# Reading the interface between a nanobody and a DUF4286 protein

The target, a DUF4286 family protein from Bacteroidales: MIVYNTTFHIHKDIVDECLEYLKNSYIPKASESGILYSPYLRRILDSRNEEGESFSVQFHTRDIDSLNEWVRKEGGALQQDLIGRYKEKIAGFSTLLEDIELPK

The starting nanobody: QVQLVESGGGLVQAGGSLRLSCAASGSISSFQRMGWYRQAPGKQRELVAVIILRLATYYADSVEGRSTISSDNAKNTVYLQLSSLKPEDTAVYYCNASRPVFGSYGGEYDYWGQGTQVTVSS

This is the structural model for those sequences.
Amino acid sequence: MIVYNTTFHIHKDIVDECLEYLKNSYIPKASESGILYSPYLRRILDSRNEEGESFSVQFHTRDIDSLNEWVRKEGGALQQDLIGRYKEKIAGFSTLLEDIELPK
Amino acid sequence: QVQLVESGGGLVQAGGSLRLSCAASGSISSFQRMGWYRQAPGKQRELVAVIILRLATYYADSVEGRSTISSDNAKNTVYLQLSSLKPEDTAVYYCNASRPVFGSYGGEYDYWGQGTQVTVSS
């Protein structure tokens, strides 16, 4: 099981509008096919400064091949849409995490 | 400061193949998005292929099935293999590298090469 985490750095002028876009458009579209599922949108505490604020958008996916399929079919276009919409006022940095089973 | 230098362009017959290279002056491990764009005369620059987190790849519809993007971390180089070339593939091809997966958030996160010409004759 893979967690696809993207940390969004959002410029202060557009934080509220961008959060609405993430909730109402990006996240629903990103998980539409079910390749990415179990979405979370989280505020990163203590990340607000003069320039903006940071948020985490997380999804689960089965494996790296599934993530690759999502990027090819859906994610590439969604990322182009984000770039076109917000330009220099956002950036997304991604981390791929693999579940490690914990003992009972 | 990272410099990107493209190579491998040139004149090719339709149906032929080319391998474009983009050599970075520093480590490419700090870039979460690297890719190739192209611009034909009189047209807007368009995405050709992108590799994300050095793992996941995305291709424009116009080249899907006949292009491959890859990276060699040891050589700090990203490649674009093009095959079954068509006259409409004629363009200047630009290498792009970005520290975030997308966006630029007020900083110098986005780097471009000077471009390499690809010309496909009929």

The site combines target strands, including residues 90–96, with a helical stretch around residues 64–83. The binder's CDR1 and CDR3 lie mainly against the strands, while CDR2 also reaches the helices. Numbering is sequential along each chain, with no antibody scheme.

Nothing was tested at the bench: all structures and effects on binding are computed. Each variant makes one change to the reference, the best binder so far.

## 1. V101I

What would you expect V101I, in CDR3, to do to predicted binding strength?

Probably nothing. Both residues pair their backbone with target G92, and packing merely shifts from target S94 to G92. A backbone hydrogen bond needs no particular side chain, which may explain the tolerance. V101 stays.

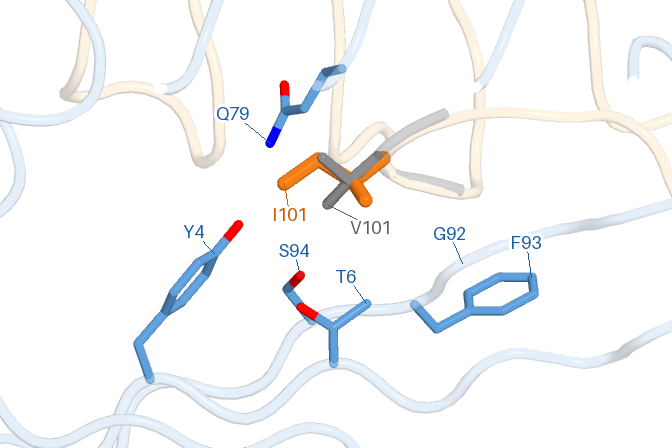
V101I near target G92, F93 and S94, with the old side chain gray, the new one orange and target residues blue. Each close-up shows one of several predicted models, with close polar atoms joined by dashes; the text counts only contacts that most of the models share.

## 2. P100S

P100S, in CDR3, would impair recognition of the target. True?

Not true; recognition is predicted to improve. Proline rests against target A91 and F93. Serine keeps A91 and hydrogen-bonds to the backbone of target G92, something proline cannot do. Binder R33 also gains a hydrogen bond to target Q80, while binder F102 loses its backbone pairing with G92, so the benefit may reflect a wider rearrangement. This variant becomes the reference.

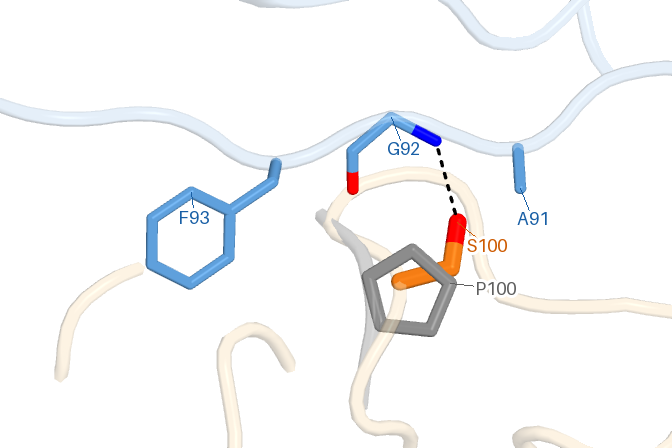
P100S beside target A91, G92 and F93.

## 3. R33L

Is the CDR1 variant R33L predicted to bind more tightly, and so worth synthesizing?

No, it is predicted to bind worse. Arginine hydrogen-bonds to target Q80, whereas the shorter, nonpolar leucine only grazes target Q79. New contacts elsewhere apparently do not replace that polar link. R33 stays.

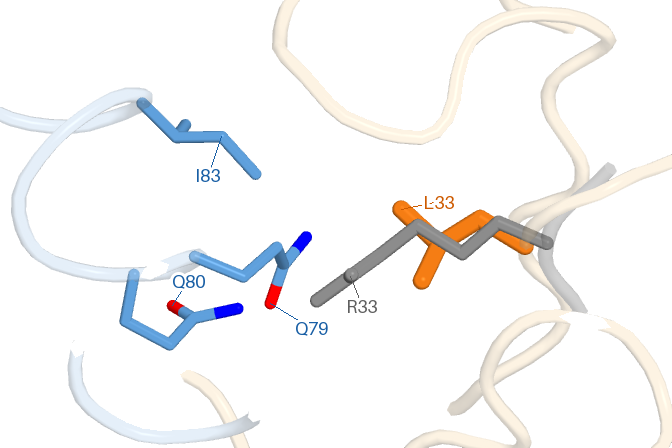
R33L with target Q79, Q80 and I83.

## 4. V101L

How would you expect V101L to affect binding?

It is predicted to weaken it greatly. Valine packs and pairs its backbone with target G92, but with leucine the complex cannot be placed reliably. Valine and the tolerated isoleucine both branch at the beta carbon, which favors an extended backbone. Leucine may support that shape less well, though no contacts are available to confirm this. V101 stays.

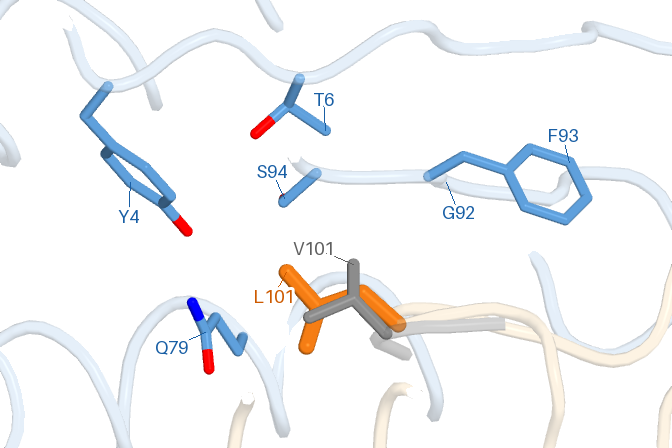
V101L near target Q79, G92, F93 and S94.

## 5. Q32V

True or false: Q32V, in CDR1, would impair recognition?

True, and the predicted loss is large. Glutamine lies against target F93 and S94 and hydrogen-bonds to the S94 backbone. The variant has no dependable modelled arrangement. Valine lacks both the reach and the amide for that bond, a plausible cause. Q32 stays.

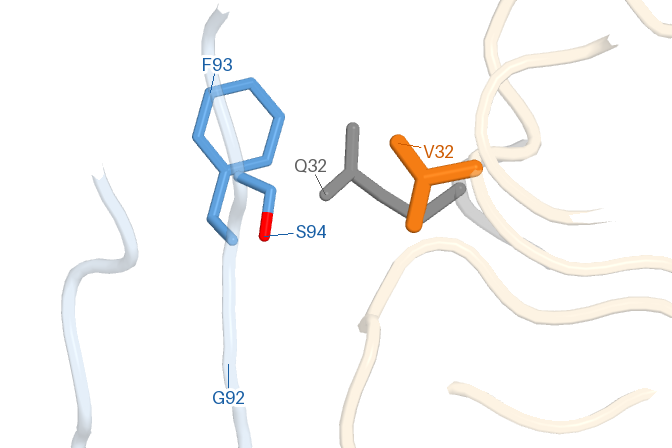
Q32V laid onto the earlier design's pose, beside target G92, F93 and S94.

## 6. L53Q

Judging by predicted affinity, would L53Q, in CDR2, be worth making?

No, its predicted affinity is lower. Leucine touches target S94 and L96, while glutamine keeps only S94. A polar amide is probably a poorer partner for the hydrophobic L96. L53 stays.

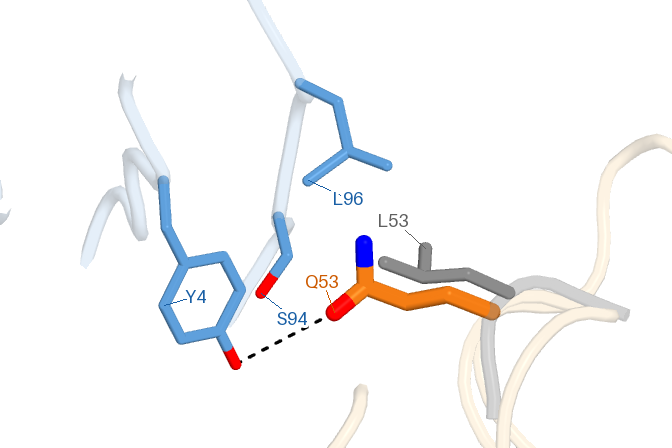
L53Q with target Y4, S94 and L96.

## 7. Y58G

What should Y58G, in CDR2, do to the computed strength of binding?

It probably weakens it sharply. Tyrosine covers target G76 and A77, small residues that let a ring approach the helix closely. Glycine makes no lasting contact, and binder R33 and L47 both lose target Q80. CDR3 gains backbone bonds to the target, but these appear not to compensate. Y58 stays.

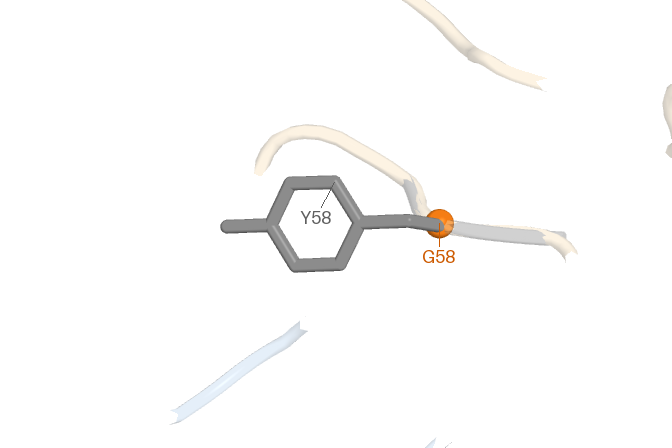
Y58G with the old binder laid onto the new pose and no target residue close enough to draw.

## 8. A56S

A56S, in CDR2, would harm recognition. Is that so?

No; the model expects better recognition. Alanine sits against target N68 and V71. Serine preserves both contacts and adds a hydrogen bond to N68, so its hydroxyl seems to supply a polar partner with little extra bulk. The new reference carries P100S and A56S.

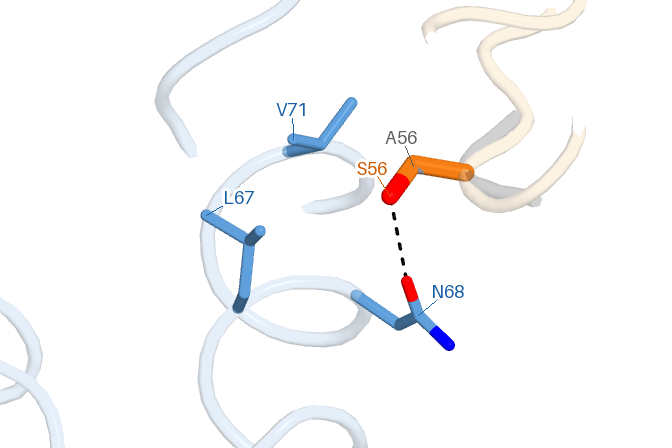
A56S beside target L67, N68 and V71.

## 9. F102Y

If the goal is higher predicted affinity, does the CDR3 change F102Y merit synthesis?

No, it is expected to bind far worse. Phenylalanine occupies a largely hydrophobic pocket between strands and helix, lined by target residues including F8, L82, I83, I90 and A91. Tyrosine hydrogen-bonds to target Y4 and Y26 but leaves I83, I90 and A91, and binder R33 loses its bond to target Q80. Accommodating the hydroxyl seems to displace the ring, so extra hydrogen bonds need not be a gain. F102 stays.

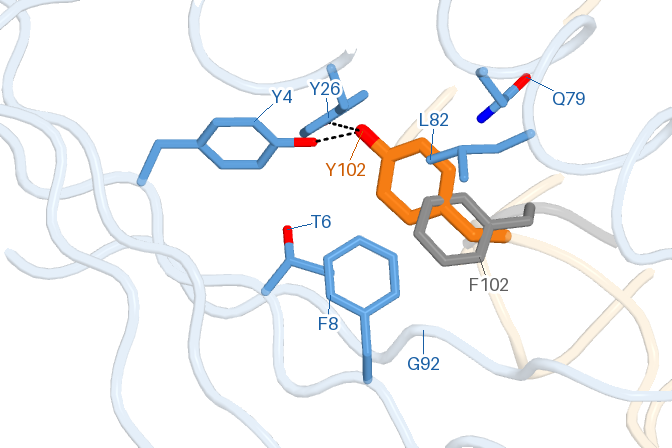
F102Y among target Y4, T6, F8, Y26, Q79, L82 and G92.

## 10. S104G

What effect on binding, if any, would you expect from S104G in CDR3?

It is predicted to strengthen it. Serine only brushes target I83, and glycine has no persistent contact, so local contacts do not explain the gain. Elsewhere, binder Y59 meets target R72, binder E64 forms a salt bridge with R72, and binder F102 trades target Q79 for T6. Glycine's backbone freedom may let the binder settle differently. S104G joins P100S and A56S in the reference.

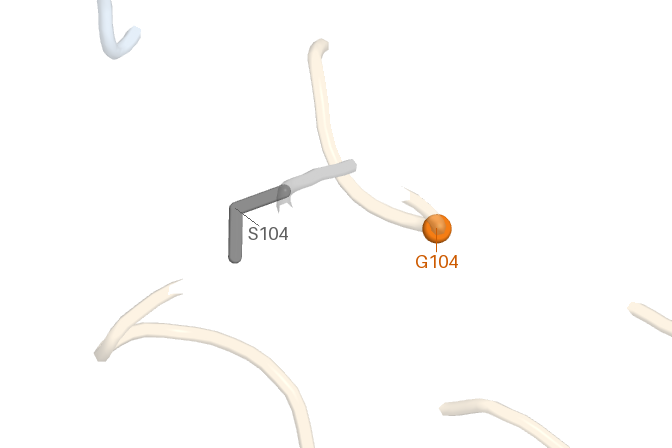
S104G with the old binder laid onto the new pose and no target residue within drawing range.

## 11. S56N

Is it true that S56N would impair recognition?

True, the prediction is for poorer recognition. Asparagine keeps serine's hydrogen bond to target N68 and its contact with V71, but packs against target L67 in place of N68. Binder T57 even gains a hydrogen bond to target R72. These contacts offer no clear explanation, although the larger side chain may fit less comfortably. S56 stays.

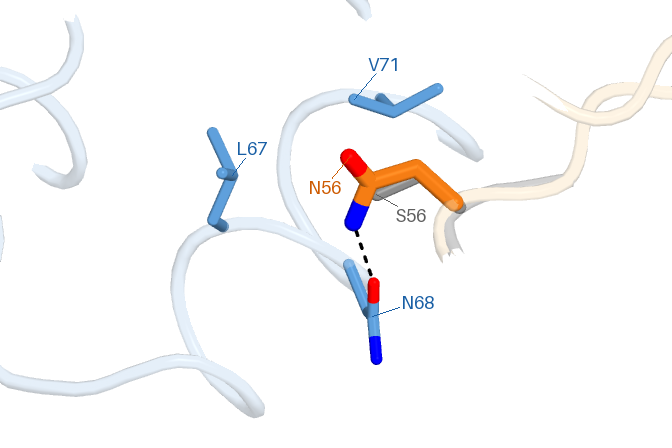
S56N beside target L67, N68 and V71.

## 12. S100R

Is S100R expected to give a tighter complex, and therefore worth making?

No, predicted binding is much weaker. Arginine still touches target A91 but gives up serine's hydrogen bond to the G92 backbone. Neighboring CDR3 residues gain backbone bonds, while binder Y59 and E64 lose target R72. The long side chain seems to shift the binder on the site. S100 stays.

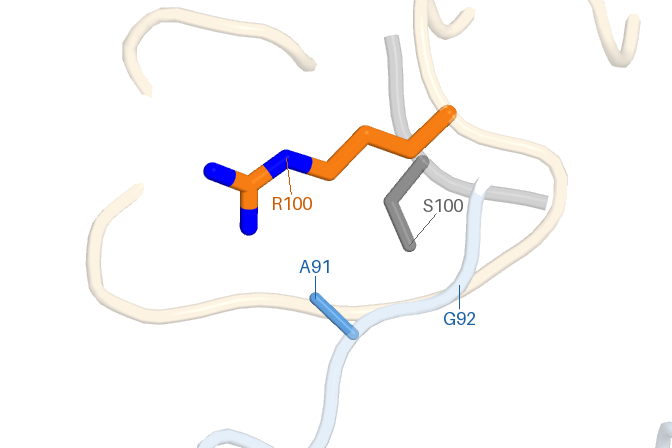
S100R beside target A91 and G92.

## 13. S56R

What would S56R be expected to do to affinity?

It probably lowers it steeply. Serine fits against target N68 and V71, but arginine yields no trustworthy placement of the binder. Both alanine and serine are accommodated, asparagine does worse than serine and arginine far worse, suggesting limited room. Repulsion from nearby target R72 could contribute. S56 stays.

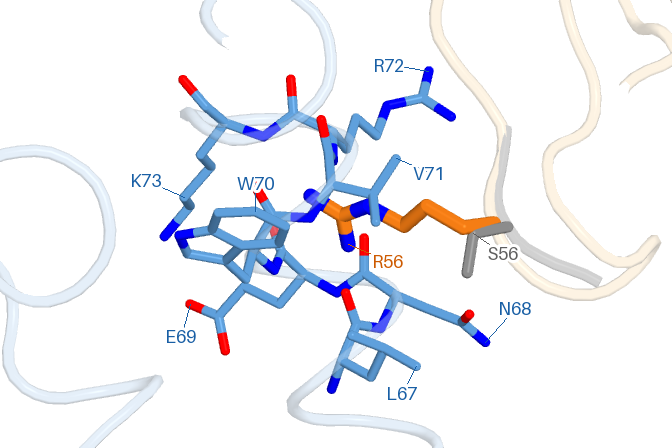
S56R laid onto the earlier design's pose, near target residues L67 through K73.

## 14. Y58S

Y58S would impair recognition of the target. True?

True, and severely so in the model. Serine gives up the ring's contact with target G76 and A77 and only skims target N68 and R72. Retaining a hydroxyl is not enough, which suggests that tyrosine's broad surface is what counts. Y58 stays.

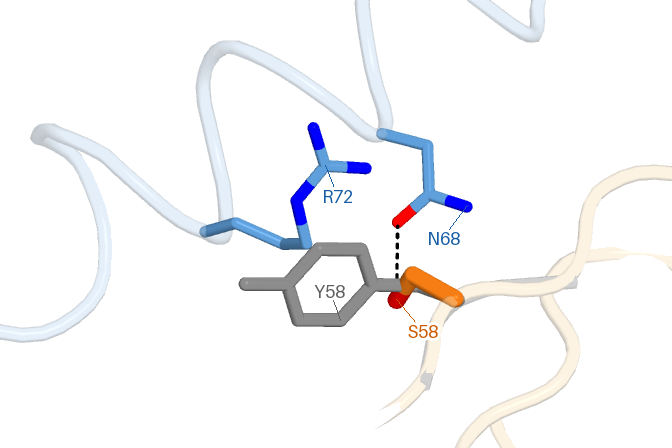
Y58S with the old binder laid onto the new pose, near target N68 and R72.

## 15. F102W

Going by its predicted binding, would you synthesize F102W?

No, it is expected to bind far worse. Tryptophan keeps target F8 and L82, reaches Y26 and Q79, and bonds to Q79 through its backbone. However, it loses phenylalanine's contacts with target T6, I83 and I90–G92, and binder Y59 and E64 release target R72. As with tyrosine, a larger aromatic seems unable to sit where phenylalanine does. F102 stays.

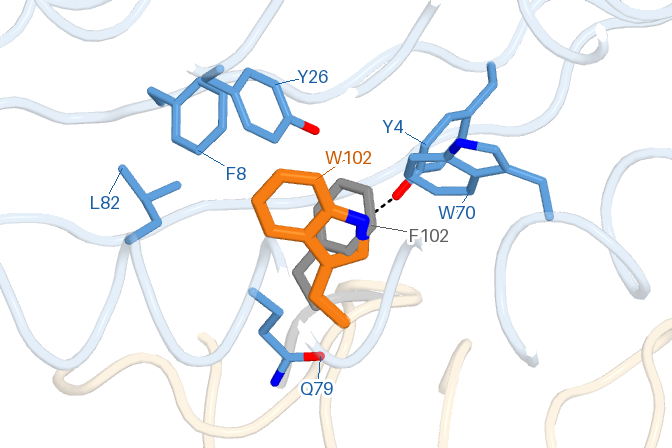
F102W with the old binder laid onto the new pose, among target Y4, F8, Y26, W70, Q79 and L82.

## 16. Y58G

With A56S and S104G now present, what would Y58G do to binding?

It is again predicted to weaken it greatly. The ring that covers target G76 and A77 is gone, and this time no credible pose emerges. The intervening changes apparently cannot stand in for it. Y58 stays.

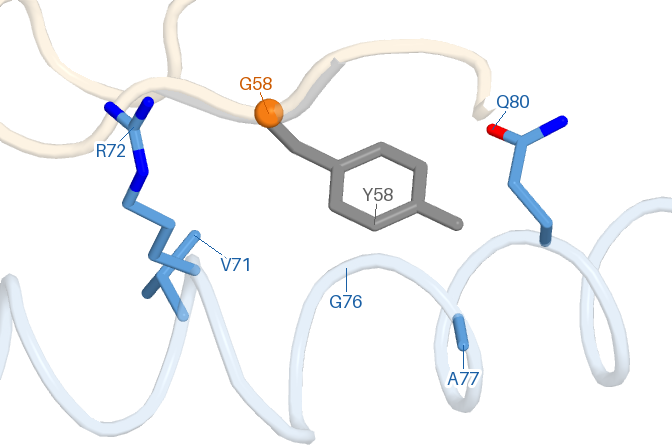
Y58G laid onto the earlier design's pose, near target V71, R72, G76, A77 and Q80.

## 17. Y109F

True or false: Y109F, in CDR3, would impair recognition?

False; predicted recognition holds about steady. Tyrosine touches target A91 and F93, and phenylalanine keeps only A91. Neither the hydroxyl nor this F93 contact appears essential. Y109 stays.

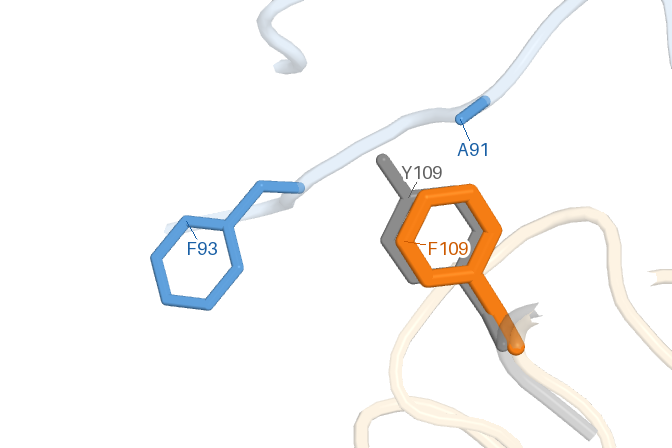
Y109F beside target A91 and F93.

## What this target wants from a binder

The best design carries A56S, P100S and S104G. It is predicted to bind far better than the starting nanobody, and its interface is modelled with confidence.

Its sequence: QVQLVESGGGLVQAGGSLRLSCAASGSISSFQRMGWYRQAPGKQRELVAVIILRLSTYYADSVEGRSTISSDNAKNTVYLQLSSLKPEDTAVYYCNASRSVFGGYGGEYDYWGQGTQVTVSS

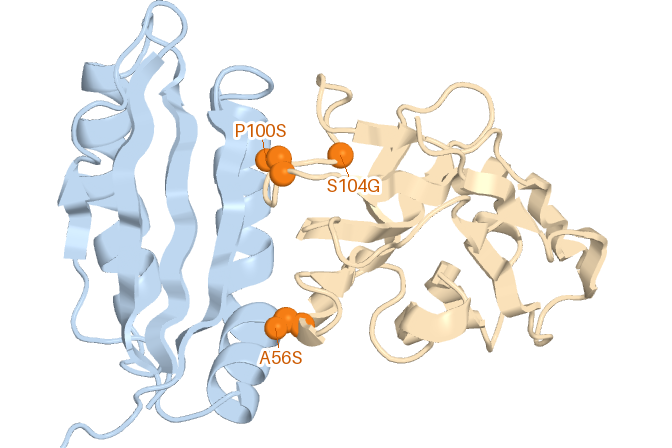
The whole final complex, with the target pale blue, the binder pale orange and side chains that differ from the start as orange spheres.

Along the target's strands, the predictions favor phenylalanine at binder position 102, filling the pocket formed by target T6, F8, L82, I83 and I90–G92. Beside it they favor valine or isoleucine at 101 and serine at 100, both bonding to the backbone of target G92. Binder Q32 supplies a polar link to the backbone of target S94, and binder L53 a hydrophobic partner for target L96. Glycine is preferred to serine at binder 104, perhaps for flexibility, while 109 accepts tyrosine or phenylalanine.

Along the helices, they favor a small hydrogen-bonding serine at binder 56 for target N68, a tyrosine ring at 58 over target G76 and A77, and arginine at 33 reaching target Q80. Binder Y59 and E64 also engage target R72, though neither was varied.

The predictions argue against enlarging the binder's side chains at 56, 100 or 102, placing leucine at 101, removing the ring at 58, making 53 polar, or making 32 or 33 nonpolar. In these models, a new hydrogen bond tends to help when the side chain forming it is small enough to leave the surrounding fit largely intact.